The target is the restriction system protein Mrr-like N-terminal domain-containing protein from candidate division MSBL1.

Target sequence: MHVASPNEYKEFRNTIKEVLSSAEEPMTWTEIKKKAKLKQKVPNNVWVRKMEKDIGLVRERSPKGTIWRLE

Starting antibody Fv, numbered sequentially along each chain: VH: QVQLPESGPRLVKPSETLSLTCSVSGESISTSGITWTWIRQHPGKGLEWIGNINYTGRTHYSPSLKTRLTISIDTSKNQFYLRLNSATAADTAVYYCAREMIKDSDYEDGYSLTDVWGQGTTVTVSS VL: DIVMTQSPLSLPVTPGEPASISCRSSQSVLASNGYSTLDWYLQKPGQSPQLLIYLASNRYSGVPDRFSGSGSGTYFTLKISRVEAEDVGVYYCMQRYGSVTTFGQGTKVEIK

Here is the predicted structure of the unmutated complex.
């Protein structure tokens, strides 16, 4: 199992922040994954919880599915 | 284990404000991915969704109640609140708080469930 | 508002027989990601509601396999293949398509 380094988290976080900051609308994980060309099937939940604190990530339901936004 | 006891006055006079507290125990109310929810059930009738709030204070309200409704959160007390102004007899109900939580699963985008409910508290609006 | 209409509202059953409850929404509750945002709850007598089925067809943890859900878009069905005495109570469908949630009126299942 790959053990994530602090730099891997920071790269992921910065990618998510960039994608969400440039978006006109909140995005689903699938939309984020496609735009940022990420290969992972699902988001890393430890990193998601950390991003909630680090960059104000919020997730909520919508007609598109679970959407991500920065608060 | 997460528990969501509801509390507040059991009798409210017409035209007064119905005020309830949900005290969250077993987890932090600031946990993201969770939306804290109020639902009520009128005597002998079905469930009615009232509204919700997340830890940032973002709310969504039932359109039928929106003009009288305030839901608020106090992260330092691990509590969220329901205020329903100008109470009438039609507001007599059992009030539940509940947790809607995003679940990580086999689904790529995740999904949310209302998976924890309080035991309910009866509020009667009567003179 | 998305109106959820359940049928029947009262369903007397004999133990061991199947039961079927329908739920119809006034507009589609199919999210653009392909998920039907429709859940089923059971409220047993004297209890808080409990989740049975989520996203139209998925059984929640601990729910017996005699419960099944189906449907998409605007029409949904909950089936109990063989009703047991512990299955009595009021069944609700609930939509969570957008930011506002609505319940059906409930279907009371009772032993006749």
């Amino acid at each position: 199992m790959h053990v994530a380094s602090p730099n891997e988290y920071k790269e992921f976080r910065n990618t998510i922040k960039e994608v969400l900051s440039s978006a006109e609308e909140p995005m689903t994980w699938t939309e984020i994954k496609k735009k940022a060309k990420l290969k992972q099937k699902v988001p890393n939940n430890v990193w998601v919880r950390k991003m909630e604190k680090d960059i104000g990530l919020v997730r909520e339901r919508s007609p598109k599915g679970t959407i991500w936004r920065l608060e | 284990q997460v528990q969501l006891p509801e509390s507040g006055p059991r009798l409210v006079k017409p035209s007064e404000t119905l005020s309830l507290t949900c005290s969250v125990s077993g987890e932090s109310i600031s946990t993201s991915g969770i939306t804290w929810t109020w639902i009520r059930q009128h005597p002998g009738k079905g469930l009615e969704w009232i509204g919700n709030i997340n830890y940032t204070g973002r709310t969504h309200y039932s359109p039928s109640l929106k003009t009288r409704l305030t839901i608020s959160i106090d992260t330092s007390k691990n509590q969220f609140y329901l205020r329903l102004n100008s109470a009438t007899a039609a507001d007599t109900a059992v009030y539940y708080c509940a947790r809607e939580m995003i679940k990580d699963s086999d689904y790529e985008d995740g999904y949310s469930l209302t998976d924890v409910w309080g035991q309910g508290t009866t509020v009667t609006v009567s003179s | 508002d998305i109106v959820m209409t359940q049928s029947p509202l009262s369903l007397p059953v004999t133990p061991g027989e199947p039961a079927s409850i329908s739920c119809r929404s006034s507009q589609s509750v199919l999210a653009s990601n392909g998920y039907s945002t429709l859940d089923w709850y059971l409220q047993k007598p004297g209890q808080s509601p409990q989740l049975l089925i989520y996203l139209a067809s998925n059984r929640y943890s601990g729910v017996p396999d005699r419960f099944s859900g189906s449907g998409s878009g605007t029409y949904f069905t909950l089936k109990i293949s063989r009703v047991e005495a512990e299955d009595v109570g009021v069944y609700y469908c609930m939509q969570r398509y957008g930011s506002v949630t609505t319940f059906g009126q409930g279907t009371k299942v009772e032993i006749k």

Every structure and binding effect described here is a computational prediction, not a measurement.

## Round 1: light-chain Asn33

Light-chain Asn33 to Asp, compared with the starting design, produces equivalent predicted binding. In CDR-L1, Asn33 packs against target Lys64, whereas Asp only grazes it. Light-chain Ser32 picks up that packing, perhaps compensating. The starting design remains the current lead.

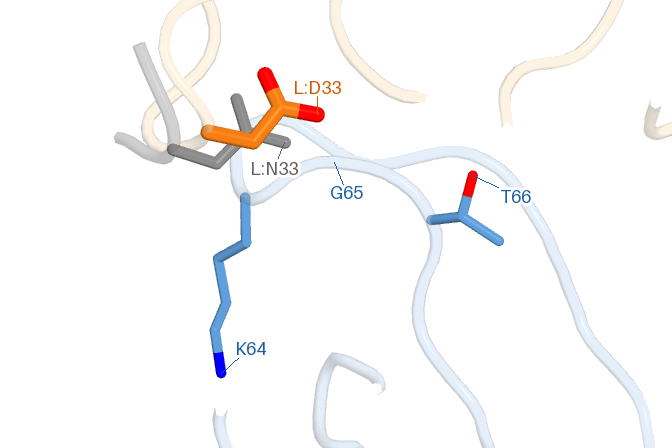
Light-chain Asn33 to Asp near target Lys64, Gly65 and Thr66, with the old side chain gray, the new one orange and the target blue. Here and below, any dashes link polar atoms that lie close in one sampled model; a bond that most other predictions lack is treated as absent in the text.

## Round 2: light-chain Tyr97 and Val100

Judged against the current lead, light-chain Tyr97 to Met with Val100 to Ala diminishes predicted binding. Both CDR-L3 positions keep their contacts, 97 packing on target Pro63 and 100 brushing target Arg61, but light-chain Asn33 stops packing on target Lys64. An aromatic ring may suit proline better, although neither substitution is isolated.

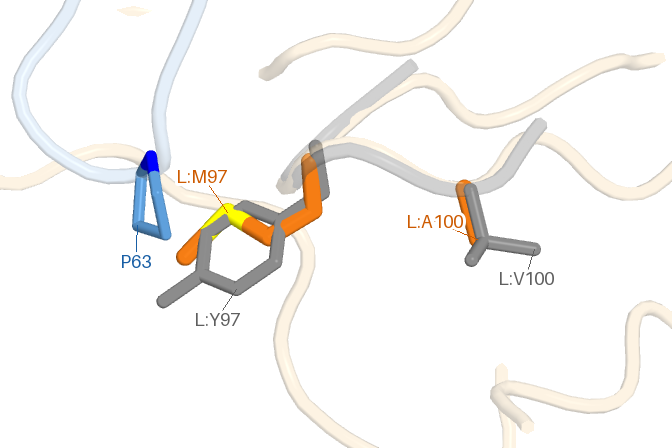
Light-chain Tyr97 to Met and Val100 to Ala, with target Pro63.

## Round 3: heavy-chain Tyr107 and light-chain Thr101

For heavy-chain Tyr107 to Asp with light-chain Thr101 to Ser, the prediction is greatly improved binding. In CDR-H3, Tyr107 only skims target Val42. Asp instead takes over the salt bridge to target Lys33 from heavy-chain Glu108, packs on target Lys41 and forms a backbone hydrogen bond with it. An acid plausibly suits these two lysines.

Ser101, in CDR-L3, keeps threonine's hydrogen bond to target Arg61. Elsewhere, heavy-chain Tyr55, Asp104 and Asp106 gain contacts with target Glu52, Pro43 and Lys41, respectively. Both substitutions carry forward in the new lead.

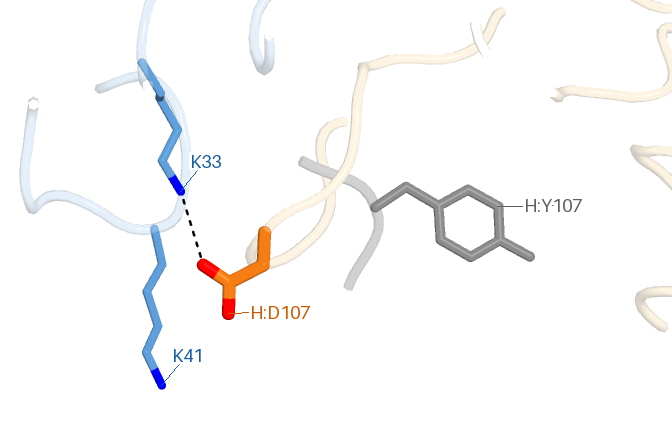
Heavy-chain Tyr107 to Asp near target Lys33 and Lys41, with the old binder overlaid on the new pose.

## Round 4: light-chain Ala31

On this prediction, light-chain Ala31 to Thr would make binding essentially no different. The larger CDR-L1 side chain turns glancing contact into packing on target Pro63 and Gly65. Loss of the hydrogen bond from heavy-chain Tyr55 to target Glu52 may offset this. The lead stands.

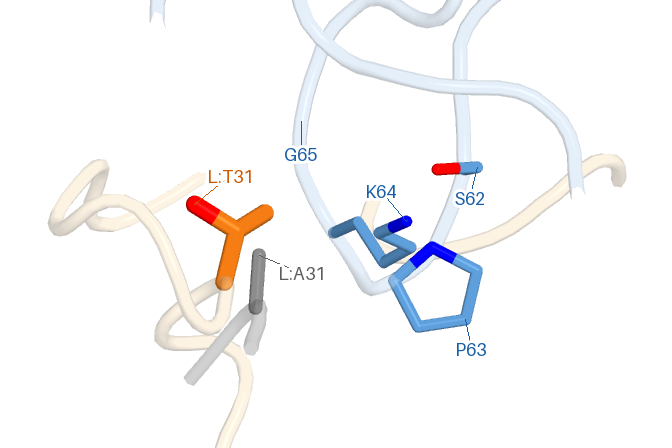
Light-chain Ala31 to Thr beside target Ser62 through Gly65.

## Round 5: heavy-chain Glu108

Heavy-chain Glu108 to Leu produces much looser predicted binding than the current lead. Glu108 merely brushes target Trp29 and Thr30, and Leu finds no stable partner. Neighboring Asp107, however, loses its bonds to target Lys33 and Lys41, suggesting that the glutamate helps position CDR-H3.

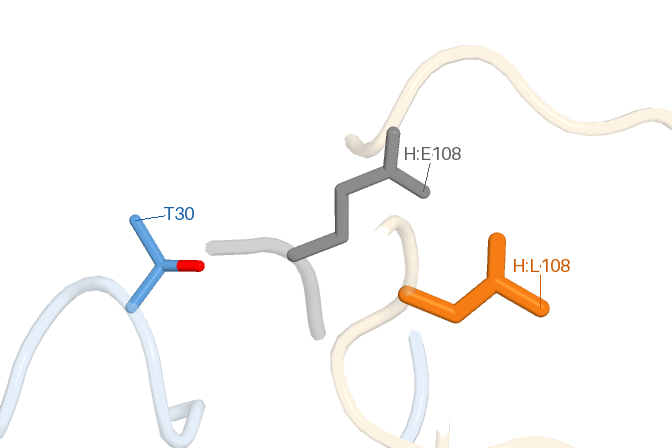
Heavy-chain Glu108 to Leu near target Thr30.

## Round 6: heavy-chain Asp106

Against the current lead, heavy-chain Asp106 to Tyr sharply diminishes modelled binding. Asp packs on target Lys41, while Tyr makes no lasting contact, and the salt bridge to target Lys33 passes from heavy-chain Asp107 back to Glu108. A bulky, neutral ring appears ill suited to this positively charged patch.

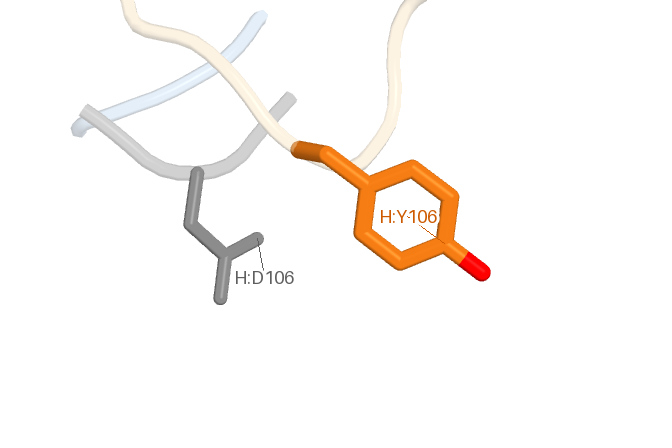
Heavy-chain Asp106 to Tyr, with the old binder overlaid on the new pose and no target residue near enough to draw.

## Round 7: heavy-chain Ser32 and light-chain Ala31

With heavy-chain Ser32 to Gly and light-chain Ala31 to Thr, predicted binding is about unchanged. In CDR-H1, Ser32 packs on target Arg49 and hydrogen-bonds to target Glu52. Gly loses the packing but reaches Glu52 through its backbone, while Thr31 again packs on target Pro63 and Gly65. Gains and losses may cancel, and neither substitution is kept.

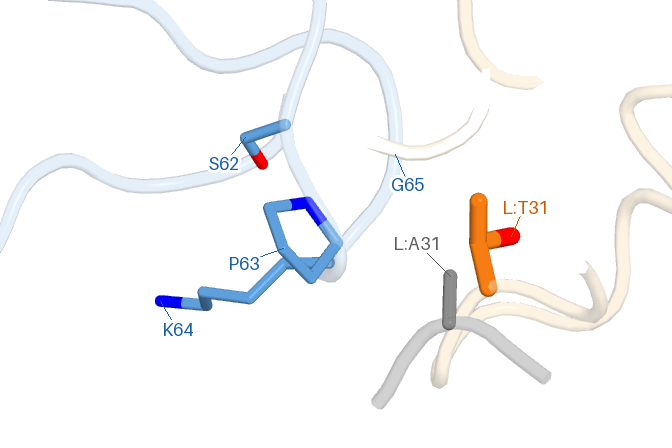
Light-chain Ala31 to Thr next to target Ser62 through Gly65.

## Round 8: heavy-chain Gly110 and light-chain Ala31

Heavy-chain Gly110 to Ser with light-chain Ala31 to Thr would leave predicted binding much the same. Ser110 retains the CDR-H3 backbone hydrogen bond to target Thr66 and adds packing there. Thr31 packs on target Pro63 through Gly65, but heavy-chain Asp106 releases target Lys41. The extra contact brings no net benefit, so the lead stays.

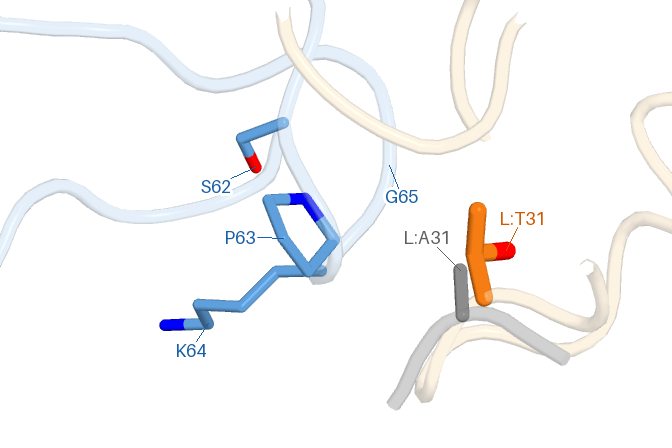
Light-chain Ala31 to Thr alongside target Ser62 through Gly65.

## Round 9: heavy-chain Ser32

Heavy-chain Ser32 to Ile, compared with the current lead, produces far looser predicted binding. Ile packs on target Glu52 but gives up serine's hydrogen bond to it and the packing on target Arg49. Heavy-chain Tyr55 also loses its bond to Glu52. A branched hydrocarbon probably serves this carboxylate poorly.

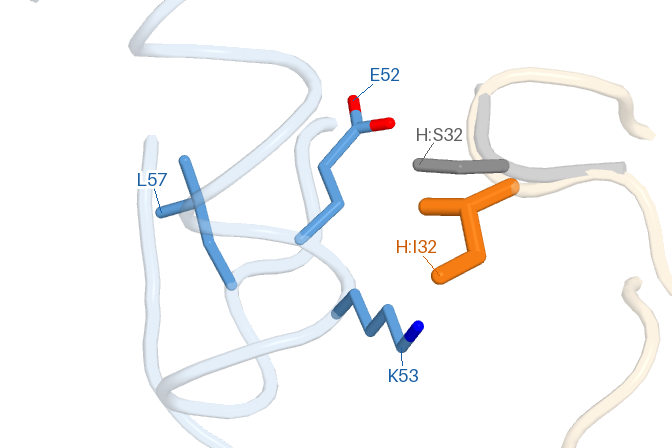
Heavy-chain Ser32 to Ile near target Glu52, Lys53 and Leu57, with the old binder overlaid on the new pose.

## Round 10: heavy-chain Tyr55

Judged against the current lead, heavy-chain Tyr55 to Phe diminishes predicted binding. This CDR-H2 tyrosine hydrogen-bonds to target Glu52, whereas Phe holds no consistent contact. Since the two differ only by a hydroxyl, that group likely secures the ring at the interface.

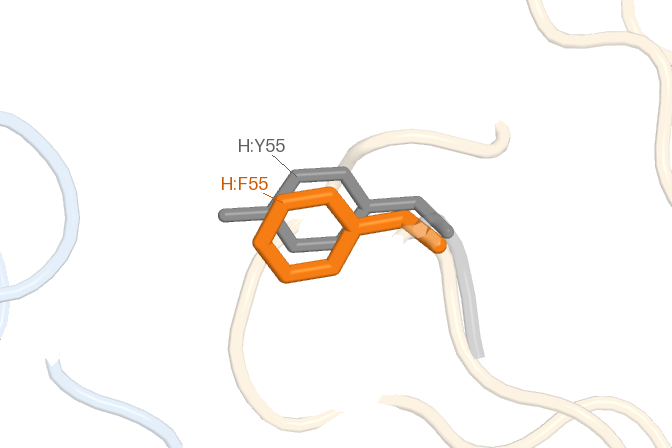
Heavy-chain Tyr55 to Phe, with the old binder overlaid on the new pose and no target residue within drawing range.

## Round 11: heavy-chain Tyr55

For heavy-chain Tyr55 to His, the prediction is weakened binding. His can donate a hydrogen bond, yet it fails to engage target Glu52, and heavy-chain Asp107 loses its salt bridge to target Lys33. The position seems to need tyrosine's reach as well as its polarity.

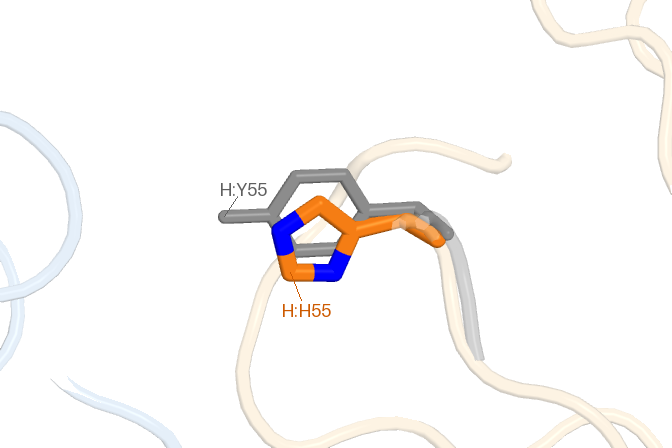
Heavy-chain Tyr55 to His, with the old binder overlaid on the new pose and no target residue close enough to show.

## Round 12: heavy-chain Gly33

On this prediction, heavy-chain Gly33 to Ser would make binding weaker. Gly lightly touches target Glu52 and Arg59, and Ser only the latter, which explains little. A side chain may disturb CDR-H1 and its neighbors, since heavy-chain Tyr55 loses its bond to Glu52.

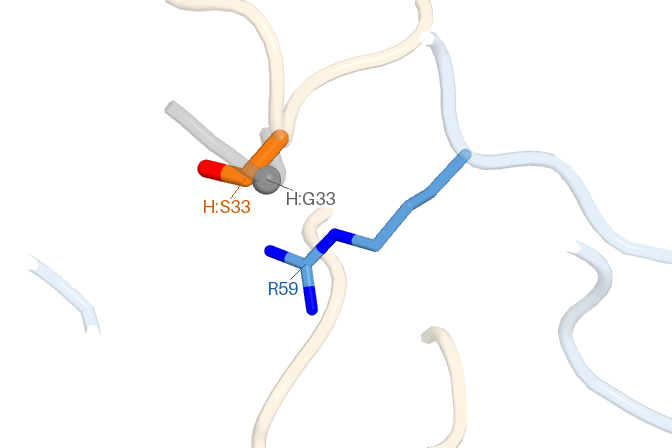
Heavy-chain Gly33 to Ser near target Arg59.

## Round 13: light-chain Ser32 and Arg96

Light-chain Ser32 to Gly with Arg96 to Ala produces predicted binding equivalent to the current lead's. Arg96's packing on target Arg61 disappears, but both positions keep their backbone hydrogen bonds, 32 to target Pro63 and 96 to Arg61. The main chain apparently does most of the work here. Neither substitution is adopted.

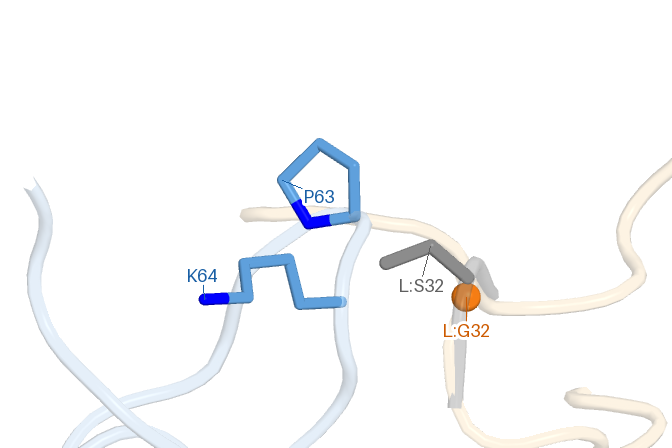
Light-chain Ser32 to Gly beside target Pro63 and Lys64.

## Round 14: light-chain Ser101

Against the current lead, reverting light-chain Ser101 to Thr diminishes computed binding, so serine contributes to the gain in round 3. Both residues hydrogen-bond to target Arg61. With Thr, however, heavy-chain Asp107 loses target Lys33 and heavy-chain Asp106 loses target Lys41, suggesting that the extra methyl group affects CDR-H3 indirectly.

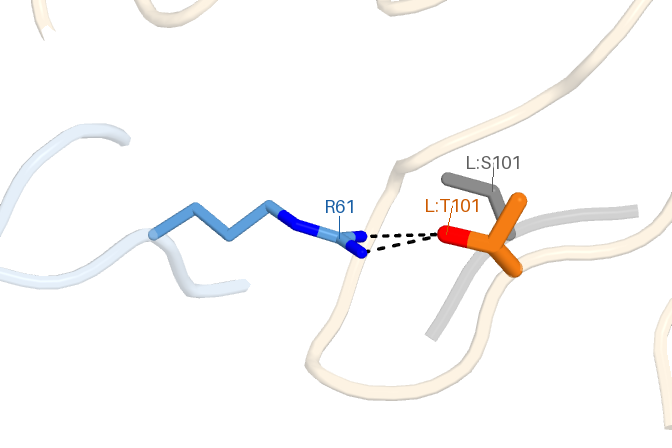
Light-chain Ser101 to Thr beside target Arg61.

## Round 15: light-chain Tyr97 and Gly98

With light-chain Tyr97 to His and Gly98 to Asp, predicted binding is weakened. His still packs on target Pro63, and Asp keeps the backbone bond to target Arg61 while adding packing on Pro63. The cost may lie in CDR-H3, which loses contacts with target Lys33, Lys41 and Pro43. Neither substitution can be blamed alone.

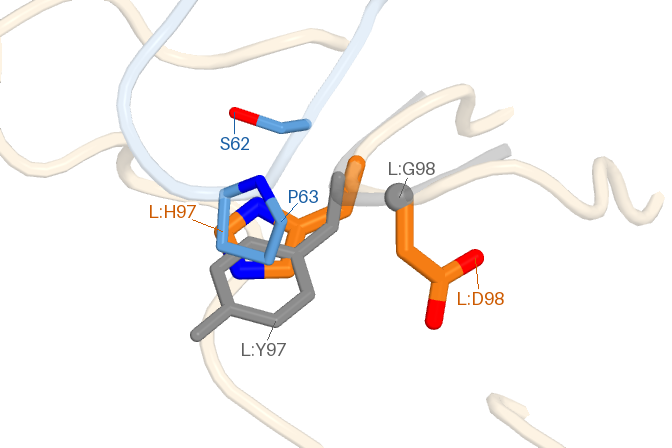
Light-chain Tyr97 to His and Gly98 to Asp near target Ser62 and Pro63.

## Round 16: heavy-chain Asp106

Heavy-chain Asp106 to Glu is predicted to make binding stronger. Like Asp, Glu packs on target Lys41. Heavy-chain Tyr55 gains packing on target Arg49, while light-chain Asn33 loses a hydrogen bond to the backbone of target Lys64. Unlike Tyr, Glu preserves the negative charge, and its extra length may ease the fit. This becomes the current lead.

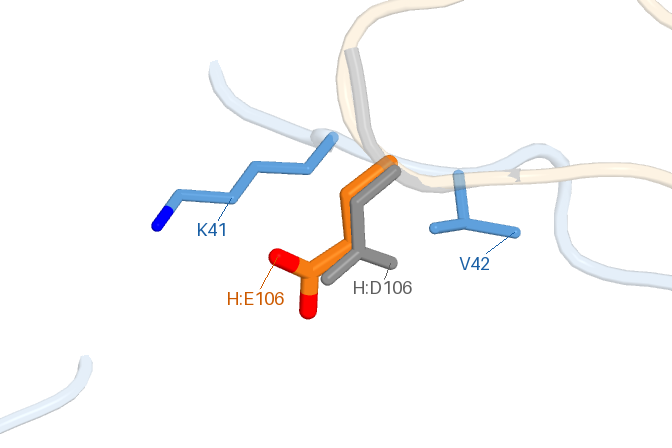
Heavy-chain Asp106 to Glu near target Lys41 and Val42.

## Round 17: heavy-chain Ser32

Heavy-chain Ser32 to Gly, compared with the current lead, produces looser predicted binding. Serine's contacts with target Arg49 and Glu52 dwindle to a faint touch on Glu52, and heavy-chain Tyr55 loses both residues too. The compensating backbone bond of round 7 is absent, which may explain why glycine costs more in this background.

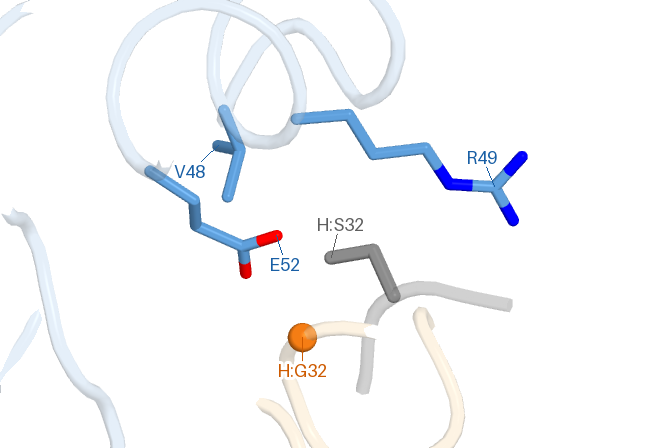
Heavy-chain Ser32 to Gly near target Val48, Arg49 and Glu52.

## Round 18: heavy-chain Ser32

Judged against the current lead, heavy-chain Ser32 to Asn greatly diminishes predicted binding. Asn packs on target Val48 and Glu52 and hydrogen-bonds to target Arg59, but abandons serine's bond to Glu52 and its packing on target Arg49. Heavy-chain Asp107 also loses target Lys33. Since both Ile and Asn fare poorly, size probably matters alongside polarity.

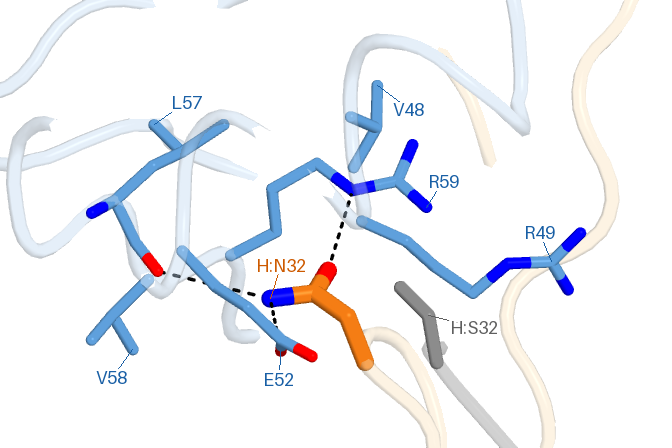
Heavy-chain Ser32 to Asn among target Val48, Arg49, Glu52 and Arg59.

## The final design

The best design is the round 16 lead, carrying heavy-chain Asp106 to Glu, heavy-chain Tyr107 to Asp and light-chain Thr101 to Ser. Its interface is modelled with confidence, and its predicted binding is far better than the starting design's.

Final sequence: VH: QVQLPESGPRLVKPSETLSLTCSVSGESISTSGITWTWIRQHPGKGLEWIGNINYTGRTHYSPSLKTRLTISIDTSKNQFYLRLNSATAADTAVYYCAREMIKDSEDEDGYSLTDVWGQGTTVTVSS VL: DIVMTQSPLSLPVTPGEPASISCRSSQSVLASNGYSTLDWYLQKPGQSPQLLIYLASNRYSGVPDRFSGSGSGTYFTLKISRVEAEDVGVYYCMQRYGSVSTFGQGTKVEIK

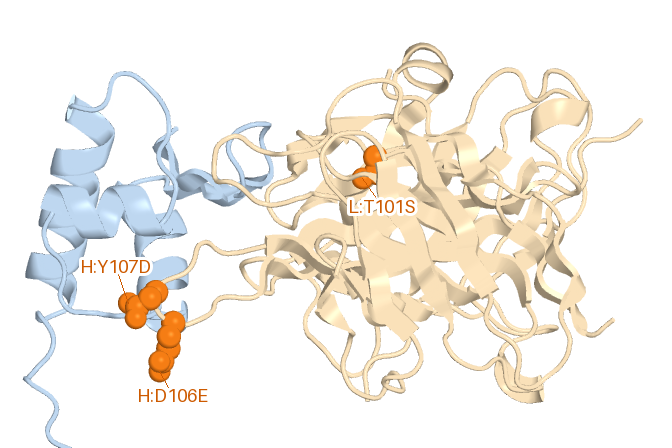
The final complex, with the target pale blue, the binder pale orange and the side chains that differ from the start as orange spheres.

## What the target wants

The predictions favor an acidic CDR-H3 facing target Lys33 and Lys41, with Glu106 and Asp107 making the contacts and Glu108 apparently supporting them. Heavy-chain Glu100, Asp104 and Asp109, never varied, engage target Arg61, Arg59 and Thr30, respectively.

At target Arg49 and Glu52, the models favor two hydroxyl-bearing side chains, a small Ser at heavy-chain 32 and a long Tyr at heavy-chain 55. Along target Arg61 through Lys64, they favor backbone hydrogen bonds from light-chain 32, 33 and 96, with Ser at light-chain 101. Light-chain Tyr97 is worth retaining against target Pro63, though it was only replaced alongside other substitutions.

The predictions argue against bulky, uncharged residues at heavy-chain 106 and 108, larger side chains at heavy-chain 32 and 33, and Phe or His at heavy-chain 55. Added packing at light-chain 31 or heavy-chain 110 is tolerated but offers no predicted gain.